Biochemist: The target is a TusA family sulfurtransferase from Pasteurellaceae, and the binder is a nanobody, numbered sequentially rather than by an antibody scheme.

Target sequence: MVNYSLDLTAYRCPLPLFMAKRAIKLLSVDEQLCIHLHQDAILQDFVYLCEKHSCQIETLKHNSDNSIILITKK

Starting nanobody: QVQLVESGGGLVQAGDSLRLACAASGITSNIWWYGWFRQAPGKEREYIARILDYSTPPYYADSVKGRYTISRDNAKNTAYLQMNSLKPEDTANYYCAAADDDDDYPPDEPGLYWGQGTQVTVSS

Predicted starting complex, target first:
């Protein structure tokens, strides 16, 4: 179950990463955050961010239109 | 308040190397992200490299990958950009940016600090 959703498709690097970092800090254990990202987002940055903050990350969509990631606080 | 000062720019010939430095001062919290950007005349600013305080590989834009190396020295609160095999296309004003761990910023104003830039000019 997705608890929160952020549409960050209007933001350019590096801003989406910083906004995701703030949102992740607000998650409780097992809560899920879905983030919509511009097509040029550097998904590896979000992987490293999730590793740092004890979160699981899953890529739901990654194509020329956009990217969608799902983050679960553990 | 964090202040960033870039140095190391200048006029060089194609094929030369330069090392840029970005010295941070006024630090009150950990700087977890350093980035380098460049802007050539009449063009949009380009995000070219970043390094995190995590034990992770740096990111590089395709335009500079293999030629540029970003690093950081946390004891000196300084980020570096080593630029090798410079081309005339690399001519630009180079900007350092940094982000700290202070979460007090409003959501639409990330804790991102910018330097004033240092000019790199590569003649053919």
């Amino acid at each position: 179950m997705v608890n929160y959703s952020l549409d960050l498709t209007a933001y350019r690097c590096p801003l989406p990463l910083f906004m995701a970092k703030r949102a992740i800090k607000l998650l409780s254990v097992d809560e899920q955050l879905c983030i919509h990202l511009h097509q040029d987002a550097i998904l590896q940055d979000f992987v490293y961010l999730c590793e740092k903050h004890s979160c699981q990350i899953e890529t739901l969509k990654h194509n020329s239109d956009n990217s969608i990631i799902l983050i679960t606080k553990k | 308040q964090v202040q960033l000062v870039e140095s190391g720019g200048g006029l060089v010939q194609a094929g030369d190397s330069l090392r840029l430095a970005c010295a941070a001062s006024g630090i009150t919290s950990n700087i977890w992200w350093y980035g380098w950007f460049r802007q050539a005349p009449g063009k949009e600013r380009e995000y070219i490299a970043r390094i995190l305080d995590y034990s992770t590989p740096p990111y590089y834009a395709d335009s500079v990958k293999g030629r540029y190396t970003i690093s950081r020295d946390n004891a000196k609160n300084t980020a570096y950009l080593q630029m090798n095999s410079l081309k005339p296309e690399d001519t630009a004003n180079y900007y350092c940016a940094a982000a700290d761990d202070d979460d007090d910023y409003p959501p639409d104003e990330p804790g991102l600090y910018w330097g004033q830039g240092t000019q790199v000019t590569v003649s053919s």

Where do they meet?

Structural biologist: At a mostly helical site, where the target's Pro14, Phe18 and Tyr48 offer packing surfaces among charged residues, including Lys21, Arg22 and Asp45. All structures and outcomes here are computed predictions, not measurements. Each variant is compared with the template, the best design so far.

Biochemist: What does p.Trp32Gln + p.Arg50His do to the nanobody?

Structural biologist: Predicted affinity is about the same. In CDR1, Trp32 lies against the target's Leu17, Phe18 and Lys21; glutamine keeps Phe18 and hydrogen-bonds to Lys21. In CDR2, His50 replaces a salt bridge to target Asp45 with a hydrogen bond and packing. The new contacts may offset those lost.

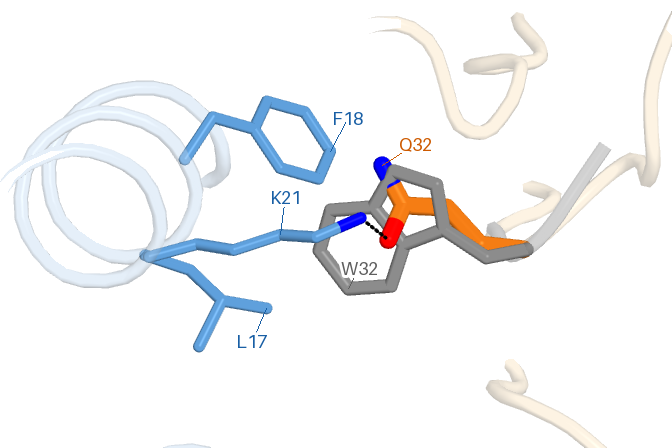
The p.Trp32Gln site, with the old side chain gray, the new one orange, and target Leu17, Phe18 and Lys21 blue. Here and below, any dashes link polar atoms that lie close in one sampled model; the description keeps to bonds found in a majority of the models.

Biochemist: And p.Arg50Lys + p.Asp101Gln?

Structural biologist: This variant ranks lower. Lys50 still pairs with target Asp45, but CDR3 residue 101 loses its salt bridge to target Lys21, and the binder's Tyr54 and Pro57 leave target Tyr48. Either mutation could be responsible.

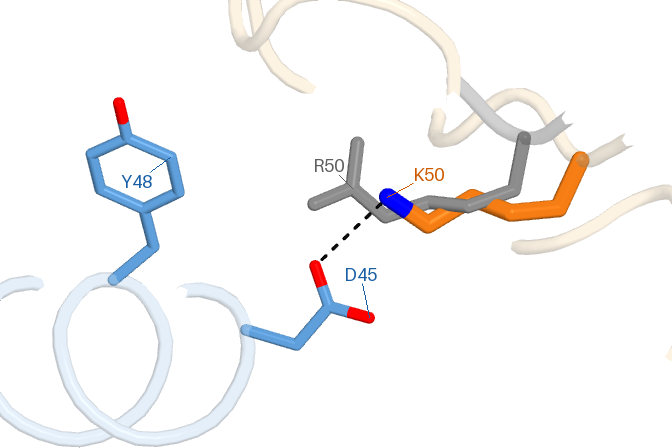
Mutation p.Arg50Lys beside target Asp45 and Tyr48.

Biochemist: What about p.Arg50Ser + p.Tyr54Phe?

Structural biologist: The ranking hardly moves. In CDR2, Phe54 rests on target Tyr48 and Lys52 as tyrosine does, suggesting the hydroxyl is dispensable. Little Ser50 has no stable contact, so the Asp45 salt bridge appears nonessential here.

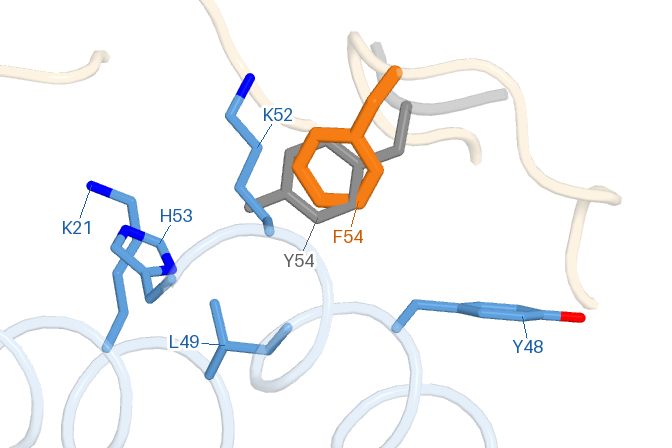
Mutation p.Tyr54Phe among target residues including Tyr48 and Lys52.

Biochemist: How does p.Pro106Gln + p.Pro107Trp fare in CDR3?

Structural biologist: It is a comparable predicted binder. Both prolines hydrogen-bond through their backbones to target Arg22. Gln106 only grazes it, while Trp107 spreads over target Leu6, Met19, Arg22 and Ala23, and binder Pro110 leaves target Leu15. Wider coverage brings no net gain.

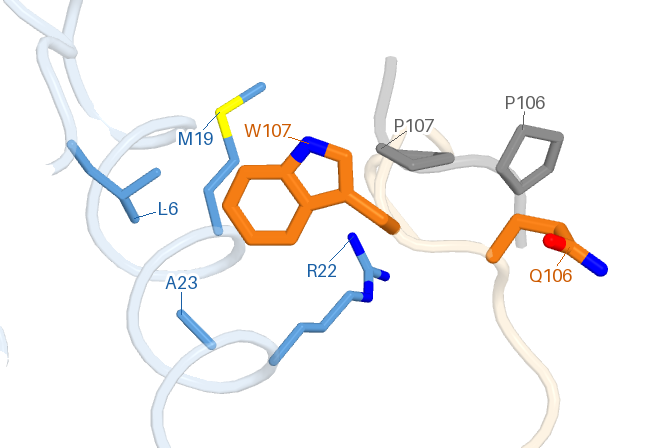
Mutations p.Pro106Gln + p.Pro107Trp with target Leu6, Met19, Arg22 and Ala23.

Biochemist: What happens with p.Trp32Gln + p.Tyr105Gln?

Structural biologist: The modelled interface deteriorates, and the nanobody cannot be placed reliably. Trp32's broad ring is gone, along with a CDR3 tyrosine that merely brushes target Arg22. Since Gln32 is tolerated alongside His50, the cause may be Gln105 or the combination.

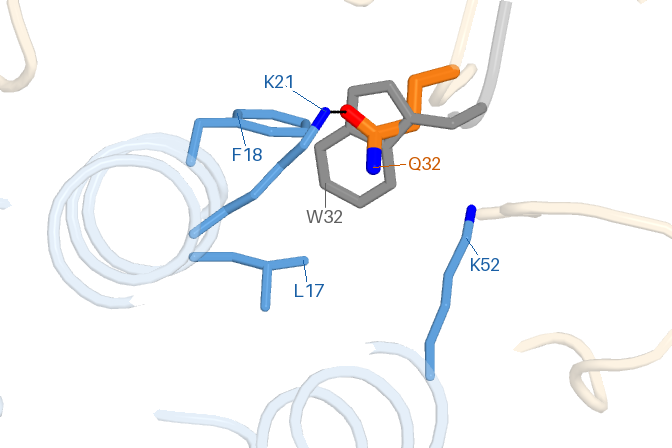
Mutation p.Trp32Gln with target Leu17, Phe18, Lys21 and Lys52.

Biochemist: And p.Thr56Leu + p.Leu112Ile?

Structural biologist: Predicted binding is essentially unchanged. CDR2 residue 56 moves from target Tyr48 to Gln44, while binder Asp53 gains a hydrogen bond to Tyr48. In CDR3, Ile112 retains leucine's contact with target Phe18, as suits a similar hydrophobic side chain.

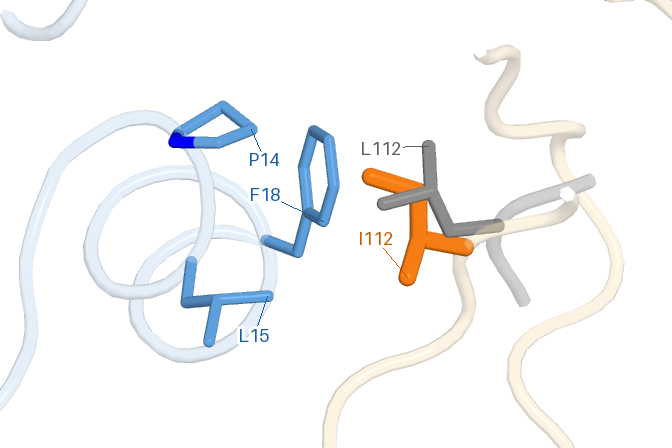
Mutation p.Leu112Ile near target Pro14, Leu15 and Phe18.

Biochemist: What comes of p.Tyr59Glu + p.Asp103Asn?

Structural biologist: It ranks about level with the template. CDR2 residue 59 still touches target Ile42, but neutral Asn103 in CDR3 loses the salt bridge to target Lys25. The pose shifts, bringing binder Trp32 onto target Tyr48 as Thr56 and Pro57 leave it, which may compensate.

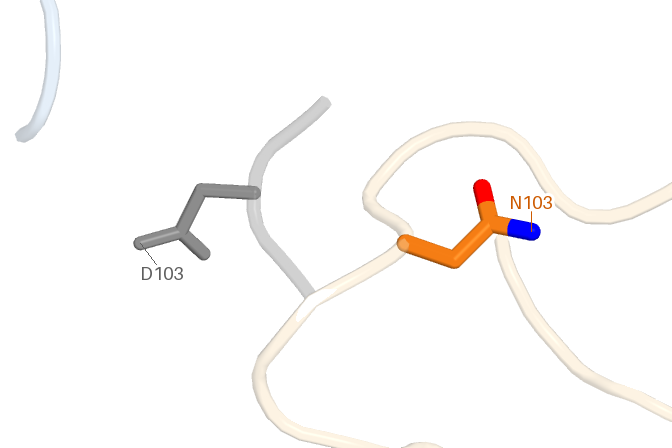
Mutation p.Asp103Asn, with the old binder laid onto the new pose and no target residue near enough to draw.

Biochemist: How about p.Trp33Phe + p.Leu52Glu?

Structural biologist: That is a poorer predicted binder, with no dependable pose. In the template, CDR1's Trp33 covers target Pro14 and Phe18, and CDR2's Leu52 meets target Tyr48. Shrinking one or charging the other could disrupt this nonpolar packing.

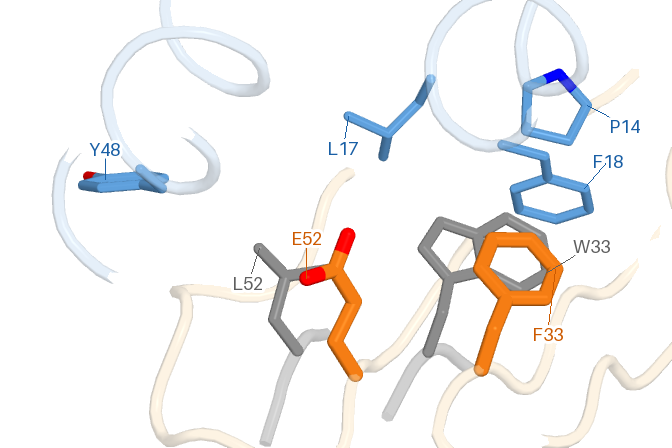
Mutations p.Trp33Phe + p.Leu52Glu with target Pro14, Leu17, Phe18 and Tyr48.

Biochemist: And p.Trp33Leu + p.Pro110Trp?

Structural biologist: Predicted affinity is lower, and the new contacts are too uncertain to describe. CDR3's Pro110 normally sits against target Leu15 and Phe18. Tryptophan may crowd that spot, while leucine may underfill Trp33's place.

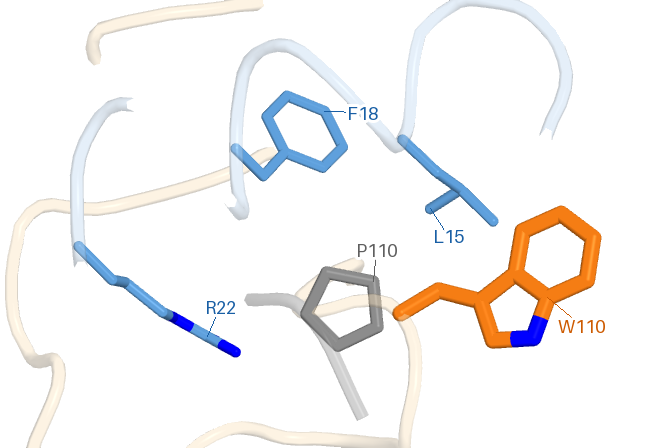
Mutation p.Pro110Trp with target Leu15, Phe18 and Arg22.

Biochemist: What if the pair is p.Trp33Leu + p.Tyr105Trp?

Structural biologist: It ranks far lower, again without a trustworthy pose. All three variants replacing Trp33 suffer, suggesting that its large ring matters against target Pro14 and Phe18. Each carries a second mutation, though, here a bulkier residue near target Arg22.

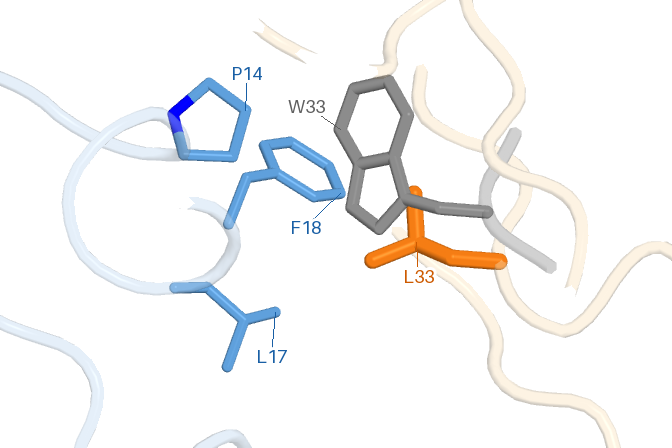
Mutation p.Trp33Leu with target Pro14, Leu17 and Phe18.

Biochemist: What does p.Asp101Gln + p.Gly111Gln do?

Structural biologist: The modelled interface holds steady, so the starting design remains the template. Gln101 hydrogen-bonds to target Lys21, and binder Asp103 takes over the salt bridge, perhaps covering for the lost charge. Also in CDR3, residue 111 loses its faint contact with target Arg22.

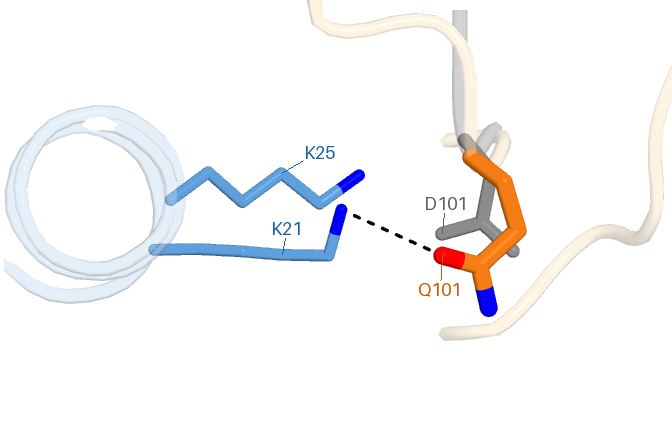
Mutation p.Asp101Gln beside target Lys21 and Lys25.

Biochemist: And p.Tyr105Glu + p.Glu109Tyr?

Structural biologist: Predicted affinity is higher, and this variant becomes the template. Glu105 turns a glancing contact with target Arg22 into a salt bridge. Nearby in CDR3, residue 109 gives up its backbone hydrogen bond to Arg22 and just brushes target Met19.

The pose also shifts: binder Trp32 reaches target Tyr48, binder Asp101 pairs with target Lys52, and CDR2's Tyr54, Thr56 and Pro57 lose contacts. The charge pairing or the repositioning could explain the gain, and neither mutation can be credited alone.

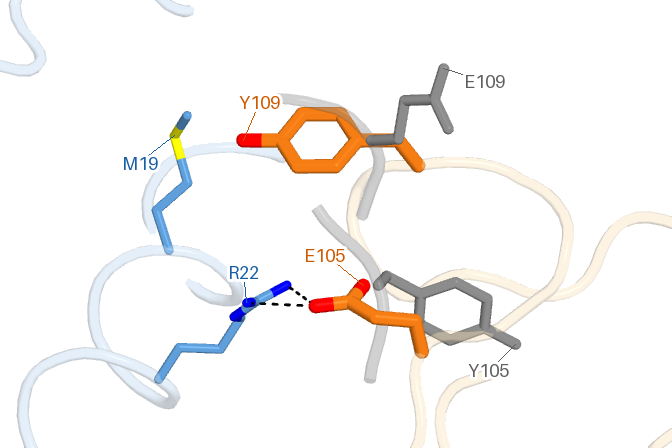
Mutations p.Tyr105Glu + p.Glu109Tyr beside target Met19 and Arg22.

Biochemist: On that template, what about p.Ser29Asp + p.Tyr54Asp?

Structural biologist: The pair is predicted to boost binding and is carried forward too. CDR1 residue 29 has no stable contact before or after. Asp54 meets target Tyr48, where the template's tyrosine is disengaged, and binder Thr56 picks up target Gln44. Added negative charge might suit the site's lysines and arginines, but Asp54 also approaches the like-charged target Glu51, so the contacts explain this only partly.

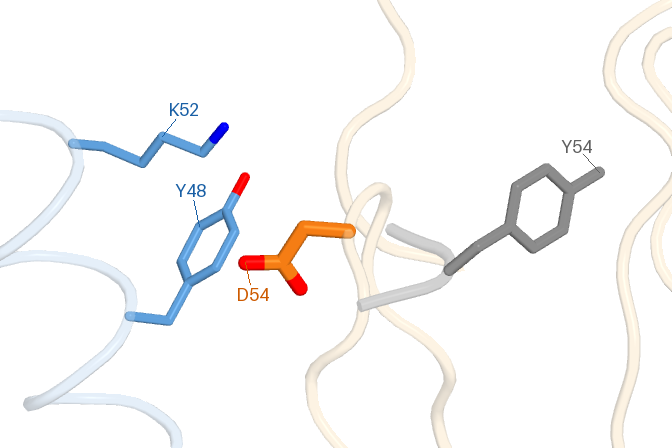
Mutation p.Tyr54Asp near target Tyr48 and Lys52.

Biochemist: How does p.Arg50Asp + p.Asp53Thr compare?

Structural biologist: The modelled interface deteriorates sharply, leaving no reliable pose. Asp50 would face target Asp45, plausibly turning attraction into repulsion. Thr53 may also disturb the hydrogen bond and packing that CDR2's Asp53 makes with target Tyr48.

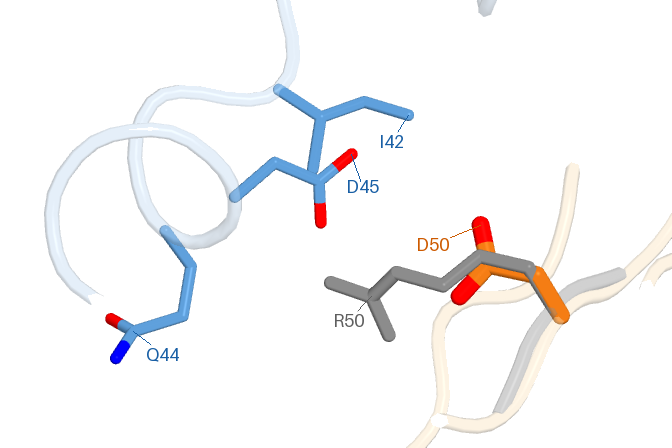
Mutation p.Arg50Asp, with the variant laid onto the earlier design's pose, near target Ile42, Gln44 and Asp45.

Biochemist: And p.Ala99Leu + p.Asp104Thr, in CDR3?

Structural biologist: They are predicted to diminish binding. Ala99 touches target Phe18, and leucine adds Leu17, but binder Trp32 and Trp33 both leave Phe18 for other contacts. The extra bulk may displace them. Residue 104 loses only a marginal contact with target Arg22.

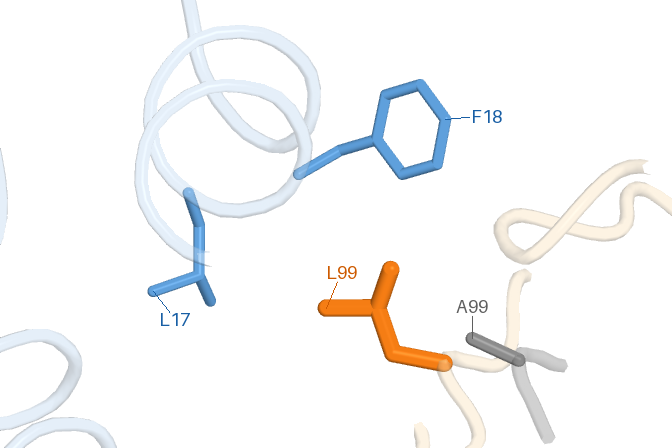
Mutation p.Ala99Leu beside target Leu17 and Phe18.

Biochemist: What about p.Arg50Lys + p.Ala99Val?

Structural biologist: It is a far poorer predicted binder. Lys50 keeps the bridge to target Asp45 and adds a hydrogen bond to Gln44. However, Val99 meets target Lys21 instead of Phe18, binder Trp33 loses Phe18, and binder Asp53 loses its packing against Tyr48. Crowding at 99 again seems plausible, although Lys50 also appears in two lower-ranked variants.

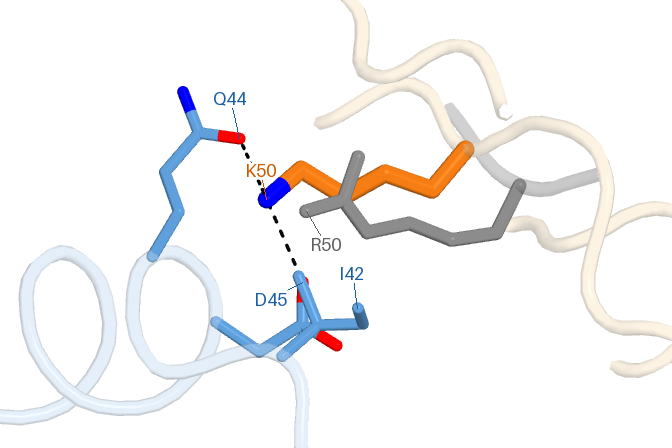
Mutation p.Arg50Lys with target Ile42, Gln44 and Asp45.

Biochemist: Which design is best overall?

Structural biologist: The one carrying p.Ser29Asp + p.Tyr54Asp + p.Tyr105Glu + p.Glu109Tyr. It ranks far higher than the start, with moderate confidence in its predicted interface.

Its sequence: QVQLVESGGGLVQAGDSLRLACAASGITDNIWWYGWFRQAPGKEREYIARILDDSTPPYYADSVKGRYTISRDNAKNTAYLQMNSLKPEDTANYYCAAADDDDDEPPDYPGLYWGQGTQVTVSS

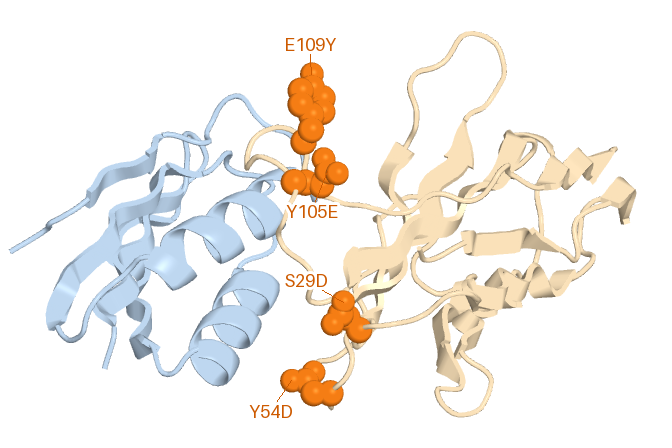
The whole final complex, with the target pale blue, the binder pale orange, and side chains that differ from the start as orange spheres.

Biochemist: So what does this target want from a binder?

Structural biologist: The predictions favor a nonpolar core around target Pro14 and Phe18: large aromatics at binder positions 32 and 33, a small alanine at 99, and support from Pro110, Leu112 and the framework's Phe37 and Tyr47. Target Tyr48 is held by the binder's Trp32, Leu52, Asp53 and Asp54.

Around that core, the binder's Glu44, Arg50 and Asp103 pair with target Arg12, Asp45 and Lys25, respectively, though the latter two bridges appear dispensable in some variants. Both gains introduce acidic residues at new positions, but Glu105's bridge to Arg22 is not among the final contacts, so its role is uncertain.

With the caution that every mutation comes paired, the predictions argue against shrinking Trp33, enlarging Ala99, or putting aspartate or lysine at binder position 50.